Side-chain swaps in an antibody Fv against an Actinomycetes HARE-type helix-turn-helix protein

The target was an HTH HARE-type domain-containing protein from Actinomycetes, and the sequence used may represent only one domain of it.

Target sequence: MSAPDLNPNPDPNAAAAWMAARIEERGWLPQDLAVQHIAKHFGKDLTYTNESGNPAISRKVLAAFRQLTEGTVIWERGAKEWRRRPRDPAARQSD

The site spanned a helical surface, including the target's Trp18, Arg22, Arg26, Asp32, Leu33, Gln36, His37, Lys40 and His41, and neighboring strands bearing Trp28, Pro30, Glu81 and Arg83. The binder was an antibody Fv of 228 residues, numbered here sequentially along each chain.

Starting design: VH: QVQLQESGPGLVKPSETLSLTCSVSGASISEYHWIWIRQPAGKGLEWIGRFTERDFVNYNPSLRSRVTMSVDTSKNQFSLKLTSVTAADTAVYYCARGLGEGIFIDGFAYWGQGTLVTVSS VL: DIQMTQSPATLSASVGDRVSITCRASQSIYDELAWYQQKPGKAPKLLIYKASTLQSGVPSRFSGSGSGSEFTLTISSLQPDDFAIYYCQQNKRTPITFGQGTKVEIK

Predicted structure:
């Protein structure tokens, strides 16, 4: 059983900063764990249920995240995770 | 020094609820990752679930409909309930603490000694 | 789910031998892999985490290597205390999954 959302003033920039810090710390961030953390600790209003019935991170948070990490993070669509962009241009081609 | 100890009934009847408790010393249960794992005799290890200090709970999907984990911070304990048990649930049950921080899981560095739970009439 | 496949299932070796156990993940897990040793009647013991980091108190004859989807645990000179079952474990994604185990036994 999940606790109610107790944050009446959600901050998309704070959630985005948290996401960016995870990638700086570990080099990657899985979407499913990120959305759970954001809903629990930053507020449910920063997430929504998508058309497939799955939790998703709000567009406001994702826009702030893309701005914070511009050019340094790539989305891995198959694994549904973000990761630090490789330094070697020939190592991997994705986005 | 971190120590974990499982406790609970060693024998459970089919269709009943298996209930175990892990007592923790040397670390606060409100921190770190706390895990249940089981191992049927002569077989491999199966992760049951984990929780973090921030009440993140993830269960193995194969058990999710029957499993509940809970915490008692005043006693520094966490618990496992597995409902509607069958002979297939007979195993040694371990509690453990992971090395991970935040949302990230890492290796399980601290284990209890394990407790055998037998499901039998 | 990420499936972990170990090989060989059983490894017969003598004291002093260099032995290697491999673990393959069904998809990339970067370096999110741990190795455990388990002796009969005992809980598993963590040997290696993050693919290659030796856990405190583990003898230096144990080493781990690999990244992505293939990993190796190596024991450089097998000791009597090393006859056990070894498991790999991925911790990139839930459900957390283990390999089926490799038994290292006396030849």
């Amino acid at each position: 059983m999940s606790a109610p959302d107790l944050n009446p003033n959600p901050d998309p920039n704070a959630a985005a900063a948290w996401m960016a810090a995870r990638i700086e710390e570990r080099g990657w961030l899985p979407q499913d764990l990120a959305v759970q953390h954001i809903a629990k600790h930053f507020g449910k209003d920063l997430t929504y249920t998508n058309e497939s019935g799955n939790p998703a991170i709000s567009r406001k948070v994702l826009a702030a995240f893309r701005q914070l990490t511009e050019g340094t993070v790539i989305w891995e669509r198959g694994a549904k995770e973000w990761r630090r962009r490789p330094r070697d241009p020939a190592a991997r081609q994705s986005d | 020094q971190v120590q974990l100890q499982e406790s609970g009934p060693g024998l459970v009847k089919p269709s009943e609820t298996l209930s175990l408790t892990c007592s923790v010393s040397g670390a606060s249960i409100s921190e770190y990752h706390w895990i249940w794992i089981r191992q049927p005799a002569g077989k491999g290890l199966e992760w049951i679930g984990r929780f973090t200090e921030r009440d993140f709970v993830n269960y193995n999907p194969s058990l999710r409909s029957r499993v509940t984990m809970s915490v008692d911070t005043s006693k520094n304990q966490f618990s496992l309930k597995l409902t509607s048990v069958t002979a297939a649930d007979t195993a040694v049950y371990y509690c453990a603490r992971g090395l991970g921080e935040g949302i990230f899981i890492d290796g399980f560095a601290y284990w209890g000694q394990g407790t055998l739970v037998t499901v039998s009439s | 789910d990420i499936q972990m496949t170990q090989s060989p299932a059983t490894l017969s070796a003598s004291v002093g031998d260099r032995v290697s156990i491999t673990c393959r993940a069904s998809q990339s897990i970067y370096d999110e892999l741990a190795w455990y040793q388990q002796k009969p009647g005992k809980a598993p013991k963590l040997l290696i985490y993050k693919a290659s980091t030796l856990q405190s108190g583990v003898p230096s004859r144990f080493s781990g290597s690999g990244s992505g989807s293939e990993f190796t645990l190596t024991i450089s000179s097998l000791q009597p205390d090393d006859f056990a079952i070894y498991y790999c474990q991925q911790n990139k994604r839930t459900p957390i999954t283990f390999g089926q185990g490799t038994k290292v036994e006396i030849k």

All structures and changes in binding described here came from computation, and none was observed in an experiment.

In the starting model, heavy-chain Ile103 and Phe104 of CDR-H3 lay against the target's helices and Trp28, while heavy-chain Phe56 rested on Gln36. Heavy-chain Asp106 and light-chain Glu32 formed salt bridges with the target's Arg26. Light-chain Tyr30, Lys92 and Arg93 gathered around its Glu81. Each variant was made from the running best and compared with it.

1. Heavy-chain arginine 54 to aspartate, together with heavy-chain glutamate 101 to serine, was favored by the calculation. In CDR-H2, Arg54 had only grazed the target's Lys40 and His41, whereas Asp54 settled against His41. In CDR-H3, Glu101 had sat close to the target's Glu25, which the neutral serine merely brushed. Both swaps plausibly relieved repulsion, one beside a lysine and the other beside a glutamate, but their shares could not be separated. This variant became the running best.

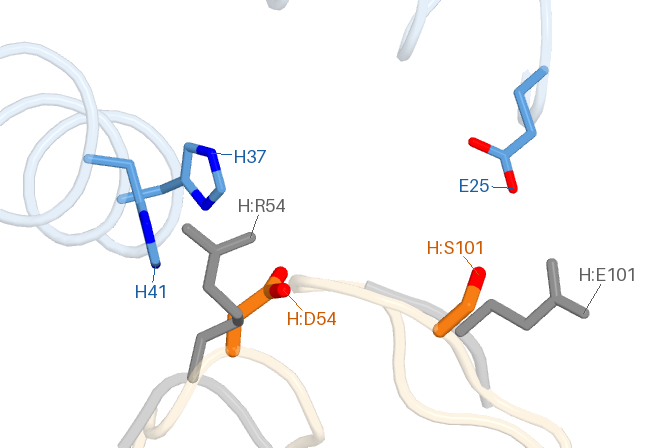
Heavy-chain arginine 54 to aspartate and glutamate 101 to serine near the target's Glu25, His37 and His41, with old side chains in gray, new ones in orange and target residues in blue. These views use one predicted model apiece and draw its polar contacts as dashes; the text follows the consensus of the predictions, so the two can differ.

2. Heavy-chain serine 101 to histidine and heavy-chain phenylalanine 104 to isoleucine ranked far worse. The variant could not be placed reliably on the target, so its contacts were unknown. Ser101 had been marginal, but Phe104 had lain against the target's Arg22, Arg26 and Trp28. A flat aromatic ring suits arginine and tryptophan neighbors in a way that a smaller, branched side chain cannot copy. Losing the ring was the likelier cause, though the histidine may have contributed.

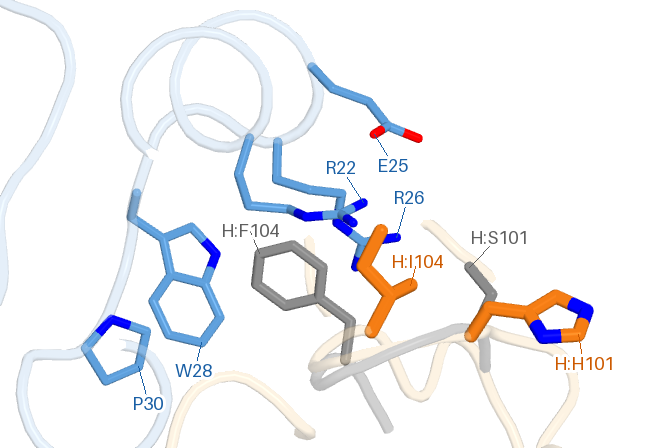
Heavy-chain phenylalanine 104 to isoleucine and serine 101 to histidine, with the target's Arg22, Glu25, Arg26, Trp28 and Pro30.

3. The calculation strongly disfavored heavy-chain phenylalanine 56 to tyrosine combined with light-chain lysine 92 to tyrosine. No dependable complex emerged. In the running best, heavy-chain Phe56 leaned on the target's Gln36 and Lys40, while light-chain Lys92, in CDR-L3, lay along Trp28 and formed a salt bridge with Glu81. Lysine suits such a spot because it offers a hydrocarbon stem and a charged tip. Tyrosine could not supply that charge, although the added hydroxyl at heavy-chain position 56 was also a possible cause.

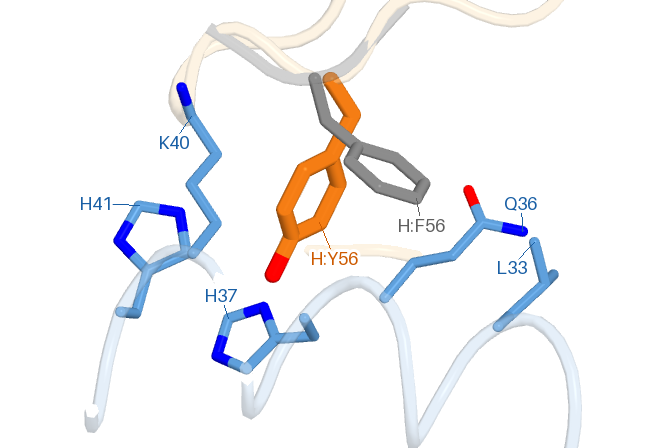
Heavy-chain phenylalanine 56 to tyrosine, overlaid on the earlier design's pose, with the target's Leu33, Gln36, His37, Lys40 and His41.

4. A variant carrying heavy-chain aspartate 54 to arginine, heavy-chain aspartate 55 to valine, light-chain glutamate 32 to aspartate and light-chain lysine 92 to tyrosine was predicted to be severely damaging. Its position on the target was uncertain. The heavy-chain swaps removed negative charge near the target's Lys40 and His41. Light-chain Glu32, in CDR-L1, had paired with the target's Arg26 and both touched and hydrogen-bonded to Trp28, an arrangement the shorter aspartate might not reach. With the lysine that bridged to Glu81 also gone, no single swap could be blamed.

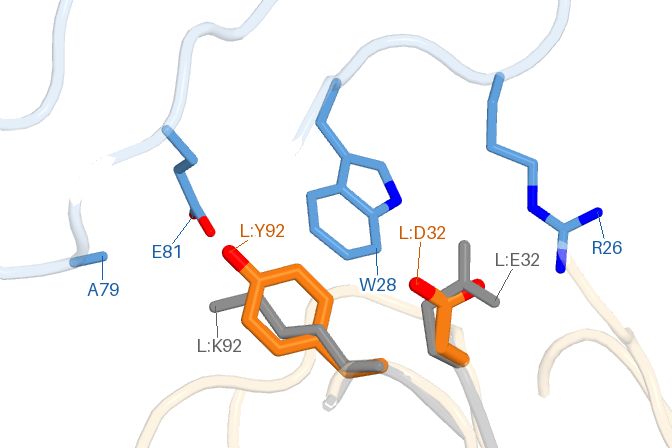
Light-chain lysine 92 to tyrosine and glutamate 32 to aspartate, superposed on the earlier design's pose, with the target's Arg26, Trp28, Ala79 and Glu81.

5. Heavy-chain aspartate 54 to glutamate with light-chain arginine 93 to leucine ranked much worse. Arg93, in CDR-L3, had formed salt bridges with the target's Asp32 and Glu81 and a hydrogen bond to the backbone of Ala79. Leucine, which has neither charge nor side-chain donors, made no lasting contact. Heavy-chain Glu54 kept its charge but only skimmed Lys40 and His41, where aspartate had rested on His41. Heavy-chain Phe104 gained contact with the target's Pro30, evidently too little to offset these losses.

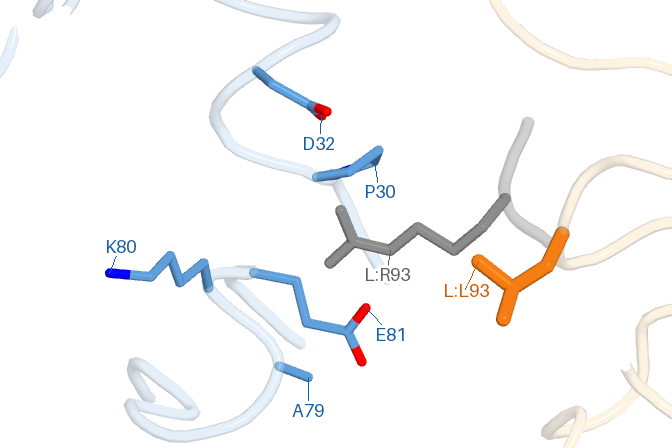
Light-chain arginine 93 to leucine, with the target's Pro30, Asp32, Ala79, Lys80 and Glu81.

6. Swapping heavy-chain arginine 50 to lysine and heavy-chain isoleucine 105 to alanine was heavily disfavored by the calculation. Arg50, in CDR-H2, had lightly touched the target's Leu33, and the backbone of Ile105, in CDR-H3, had hydrogen-bonded to Arg26. Neither replacement held a contact. Heavy-chain Phe104 also left the target's Arg22 while gaining Pro30, and heavy-chain Asp54 gained Lys40. Since alanine has the same backbone groups as isoleucine, the lost hydrogen bond suggested that the loop had shifted, perhaps because one or both original side chains supported its shape.

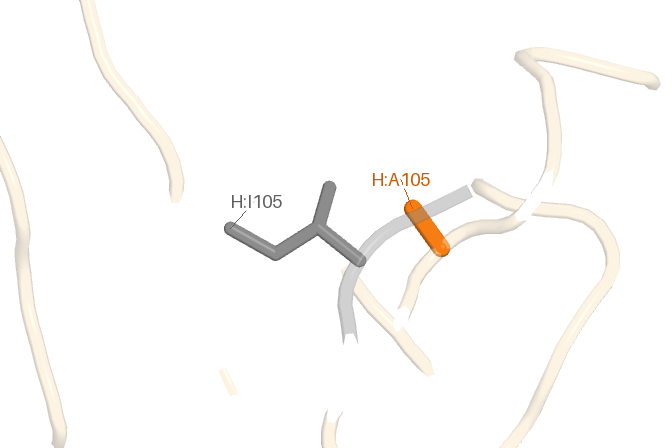
Heavy-chain isoleucine 105 to alanine, with no target residue near enough to be drawn.

7. Heavy-chain aspartate 54 to arginine, phenylalanine 56 to tyrosine and serine 101 to arginine, together with light-chain isoleucine 96 to valine, ranked far worse. Heavy-chain Arg54 made a backbone hydrogen bond with the target's Lys40 in place of the contact with His41. Heavy-chain Tyr56 kept Gln36 but traded Lys40 for His37. Heavy-chain Arg101 and light-chain Val96 did not engage the target, and light-chain Arg93 lost its salt bridge with Asp32. Returning a positive charge to the neighborhood of Lys40 may have hurt, but the swaps were confounded.

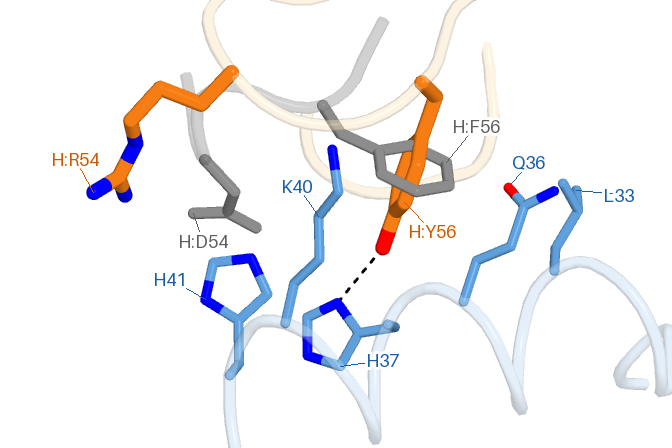
Heavy-chain phenylalanine 56 to tyrosine and aspartate 54 to arginine, with the target's Leu33, Gln36, His37, Lys40 and His41.

8. On its own, light-chain arginine 93 to asparagine was predicted to be damaging. The salt bridges with the target's Asp32 and Glu81 disappeared, as did the hydrogen bond to the Ala79 backbone, and asparagine formed nothing stable in their place. This variant isolated the value of the arginine in the running best. Taken with the leucine in variant 5, it suggested that this acidic patch called for length and positive charge, and that polarity alone was insufficient.

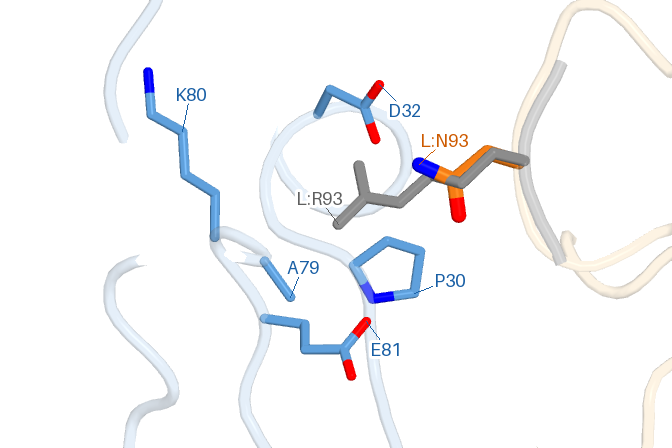
Light-chain arginine 93 to asparagine, with the target's Pro30, Asp32, Ala79, Lys80 and Glu81.

9. The pairing of heavy-chain aspartate 55 to valine with light-chain lysine 92 to tyrosine was strongly disfavored by the calculation. It yielded no trustworthy binding geometry. Heavy-chain Asp55 had been only in slight contact with the target's Lys40, whereas light-chain Lys92 had engaged both Trp28 and Glu81. The tyrosine swap was shared with variants 3 and 4, which fared similarly, making it the leading suspect, although it was never tested alone.

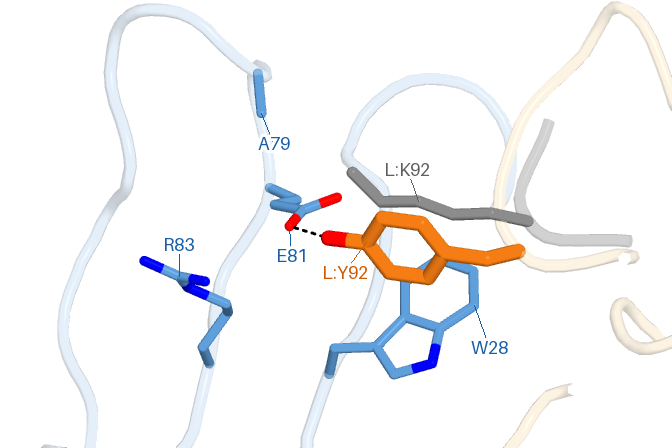
Light-chain lysine 92 to tyrosine, with the target's Trp28, Ala79, Glu81 and Arg83.

10. Heavy-chain aspartate 54 to arginine and aspartate 55 to valine, with light-chain glutamate 32 to aspartate and lysine 92 to aspartate, ranked far below the running best. Again the model could not settle on a placement. The variant differed from variant 4 only at light-chain position 92, where aspartate would put a negative charge beside the target's Glu81 and offer little surface to Trp28. That chemistry looked unsuitable, but the accompanying swaps could also have accounted for the result.

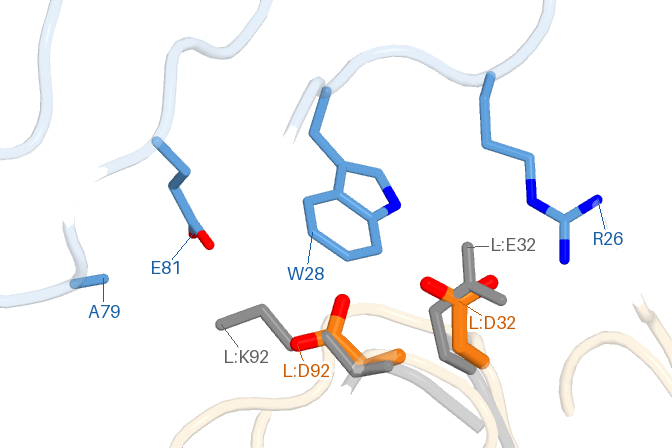
Light-chain lysine 92 to aspartate and glutamate 32 to aspartate, set onto the earlier design's pose, with the target's Arg26, Trp28, Ala79 and Glu81.

11. Light-chain isoleucine 96 to phenylalanine was predicted to be advantageous. Neither side chain at this CDR-L3 position made a persistent contact with the target, and the changes appeared elsewhere. Heavy-chain Asp54 came to rest against the target's His37 and hydrogen-bonded to both His37 and His41, while light-chain Arg93 gave up its salt bridge with Asp32. Position 96 commonly lies where the two antibody chains meet, so the larger ring may have adjusted how the loops were presented. The variant became the running best.

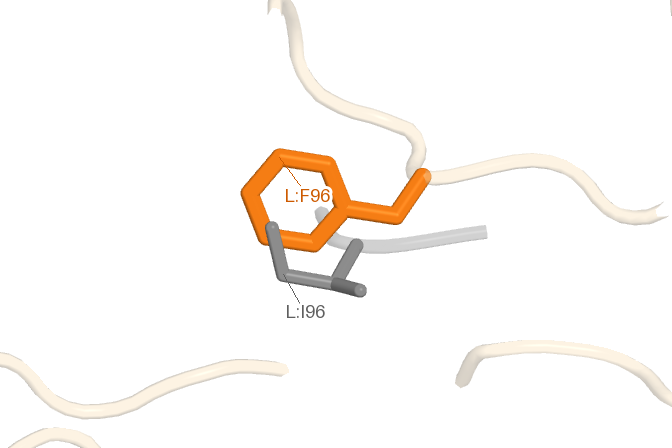
Light-chain isoleucine 96 to phenylalanine, with no target residue within drawing range.

12. Heavy-chain phenylalanine 104 to proline plus light-chain lysine 92 to arginine was predicted to be highly damaging. No credible complex was obtained. Heavy-chain Phe104 had by then been covering the target's Arg22, Arg26, Trp28 and Pro30, and proline would both remove that aromatic surface and constrain the loop's backbone. Arginine at light-chain position 92 preserved the charge facing Glu81, but its bulkier tip might have fitted poorly beside Trp28. The result echoed variant 2 without isolating either position.

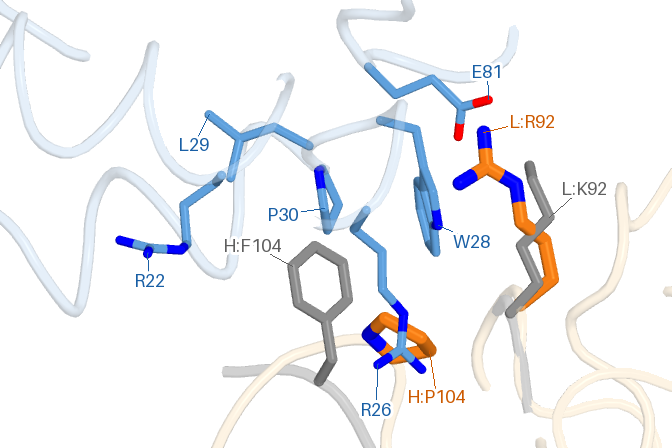
Light-chain lysine 92 to arginine and heavy-chain phenylalanine 104 to proline, overlaid on the earlier design's pose, with the target's Arg22, Arg26, Trp28, Pro30 and Glu81.

13. Heavy-chain serine 30 to asparagine, leucine 99 to asparagine and serine 101 to lysine, along with light-chain aspartate 31 to glutamate, ranked better. None of these positions, spread over CDR-H1, CDR-H3 and CDR-L1, held a consistent target contact before or after. The only gain was that heavy-chain Asp54 also met the target's Gln36, so the contacts did not really explain the outcome and no swap could be singled out. All four were carried forward in the new running best.

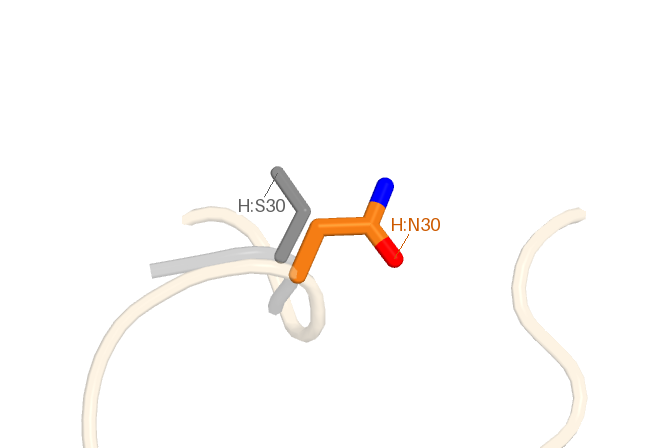
Heavy-chain serine 30 to asparagine, with no target residue close enough to appear.

14. Heavy-chain threonine 52 to asparagine was predicted to be tolerated, ranking about level with the running best. Both small polar side chains at this CDR-H2 position only grazed the target's Leu33. Nearby, heavy-chain Asp54 exchanged its close packing with Gln36 for a backbone hydrogen bond to the same residue, apparently an even trade. The swap was not kept.

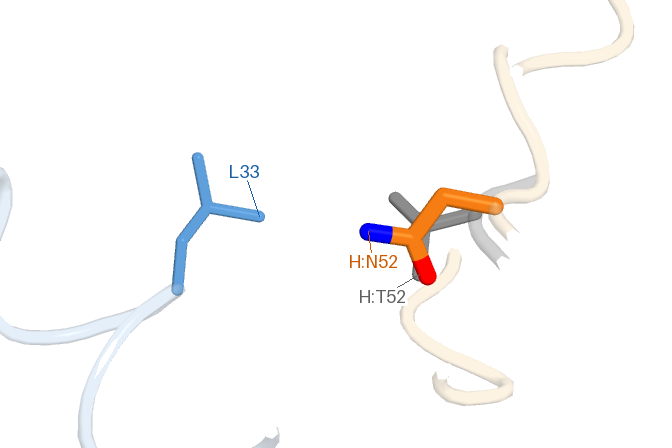
Heavy-chain threonine 52 to asparagine beside the target's Leu33.

15. Heavy-chain histidine 33 to serine, combined with heavy-chain threonine 52 to asparagine, left the ranking essentially unchanged. Position 33, in CDR-H1, stayed out of regular contact with the target, and heavy-chain Asn52 and Asp54 behaved as in variant 14. The comparison suggested that the histidine contributed little in this setting. Neither swap was retained.

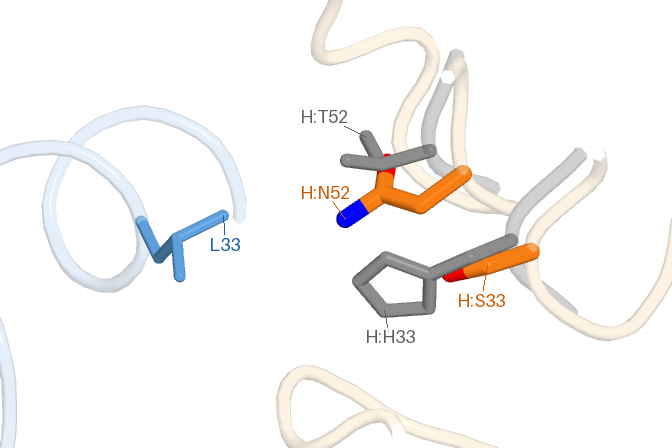
Heavy-chain threonine 52 to asparagine and histidine 33 to serine, with the target's Leu33.

The best design overall was variant 13, which ranked far better than the start and had a confidently predicted interface. It differed from the start by heavy-chain Asn30, Asp54, Asn99 and Lys101 and light-chain Glu31 and Phe96.

Final design: VH: QVQLQESGPGLVKPSETLSLTCSVSGASINEYHWIWIRQPAGKGLEWIGRFTEDDFVNYNPSLRSRVTMSVDTSKNQFSLKLTSVTAADTAVYYCARGNGKGIFIDGFAYWGQGTLVTVSS VL: DIQMTQSPATLSASVGDRVSITCRASQSIYEELAWYQQKPGKAPKLLIYKASTLQSGVPSRFSGSGSGSEFTLTISSLQPDDFAIYYCQQNKRTPFTFGQGTKVEIK

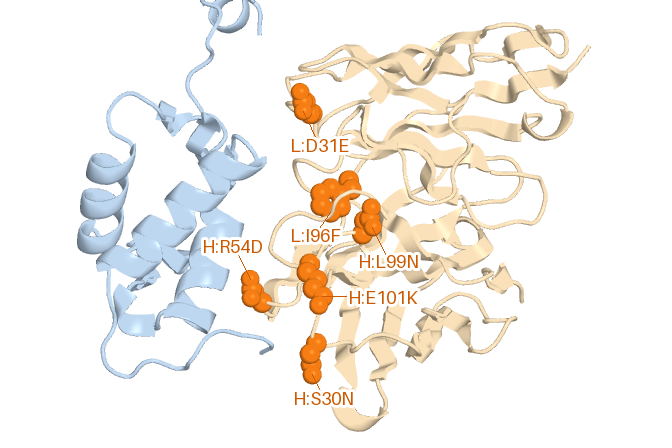
The whole final complex, with the target in pale blue, the binder in pale orange and the side chains that differ from the start as orange spheres.

The predictions favored a hydrophobic center flanked by matched charges. In the final model, heavy-chain Ile103 lay against the target's Trp18, Arg22 and Leu33, and the ring of heavy-chain Phe104 covered Arg26, Trp28 and Pro30. The target's Arg26 took acidic partners in heavy-chain Asp106 and light-chain Glu32, though light-chain Lys50 remained a like charge close by. Its Trp28 and Glu81 were served by the aromatic, hydrogen-bonding light-chain Tyr30 and the long, positive light-chain Lys92. Along the helix from Asp32 to His41, the calculation favored an acidic CDR-H2: heavy-chain Asp54 hydrogen-bonded to the target's histidines, Asp55 paired with Lys40, and Phe56 rested on Asp32, Leu33 and Gln36. Phenylalanine at light-chain position 96 helped, apparently indirectly.

The predictions argued against replacing heavy-chain Phe104 or light-chain Lys92, lengthening heavy-chain Asp54 or making it positive, and trimming heavy-chain Arg50 and Ile105, although all of that evidence came from combined swaps. Light-chain Arg93 was preferred over asparagine in a direct test, but it was no longer among the final model's main contacts. Heavy-chain positions 33 and 52 appeared to leave room for small polar alternatives.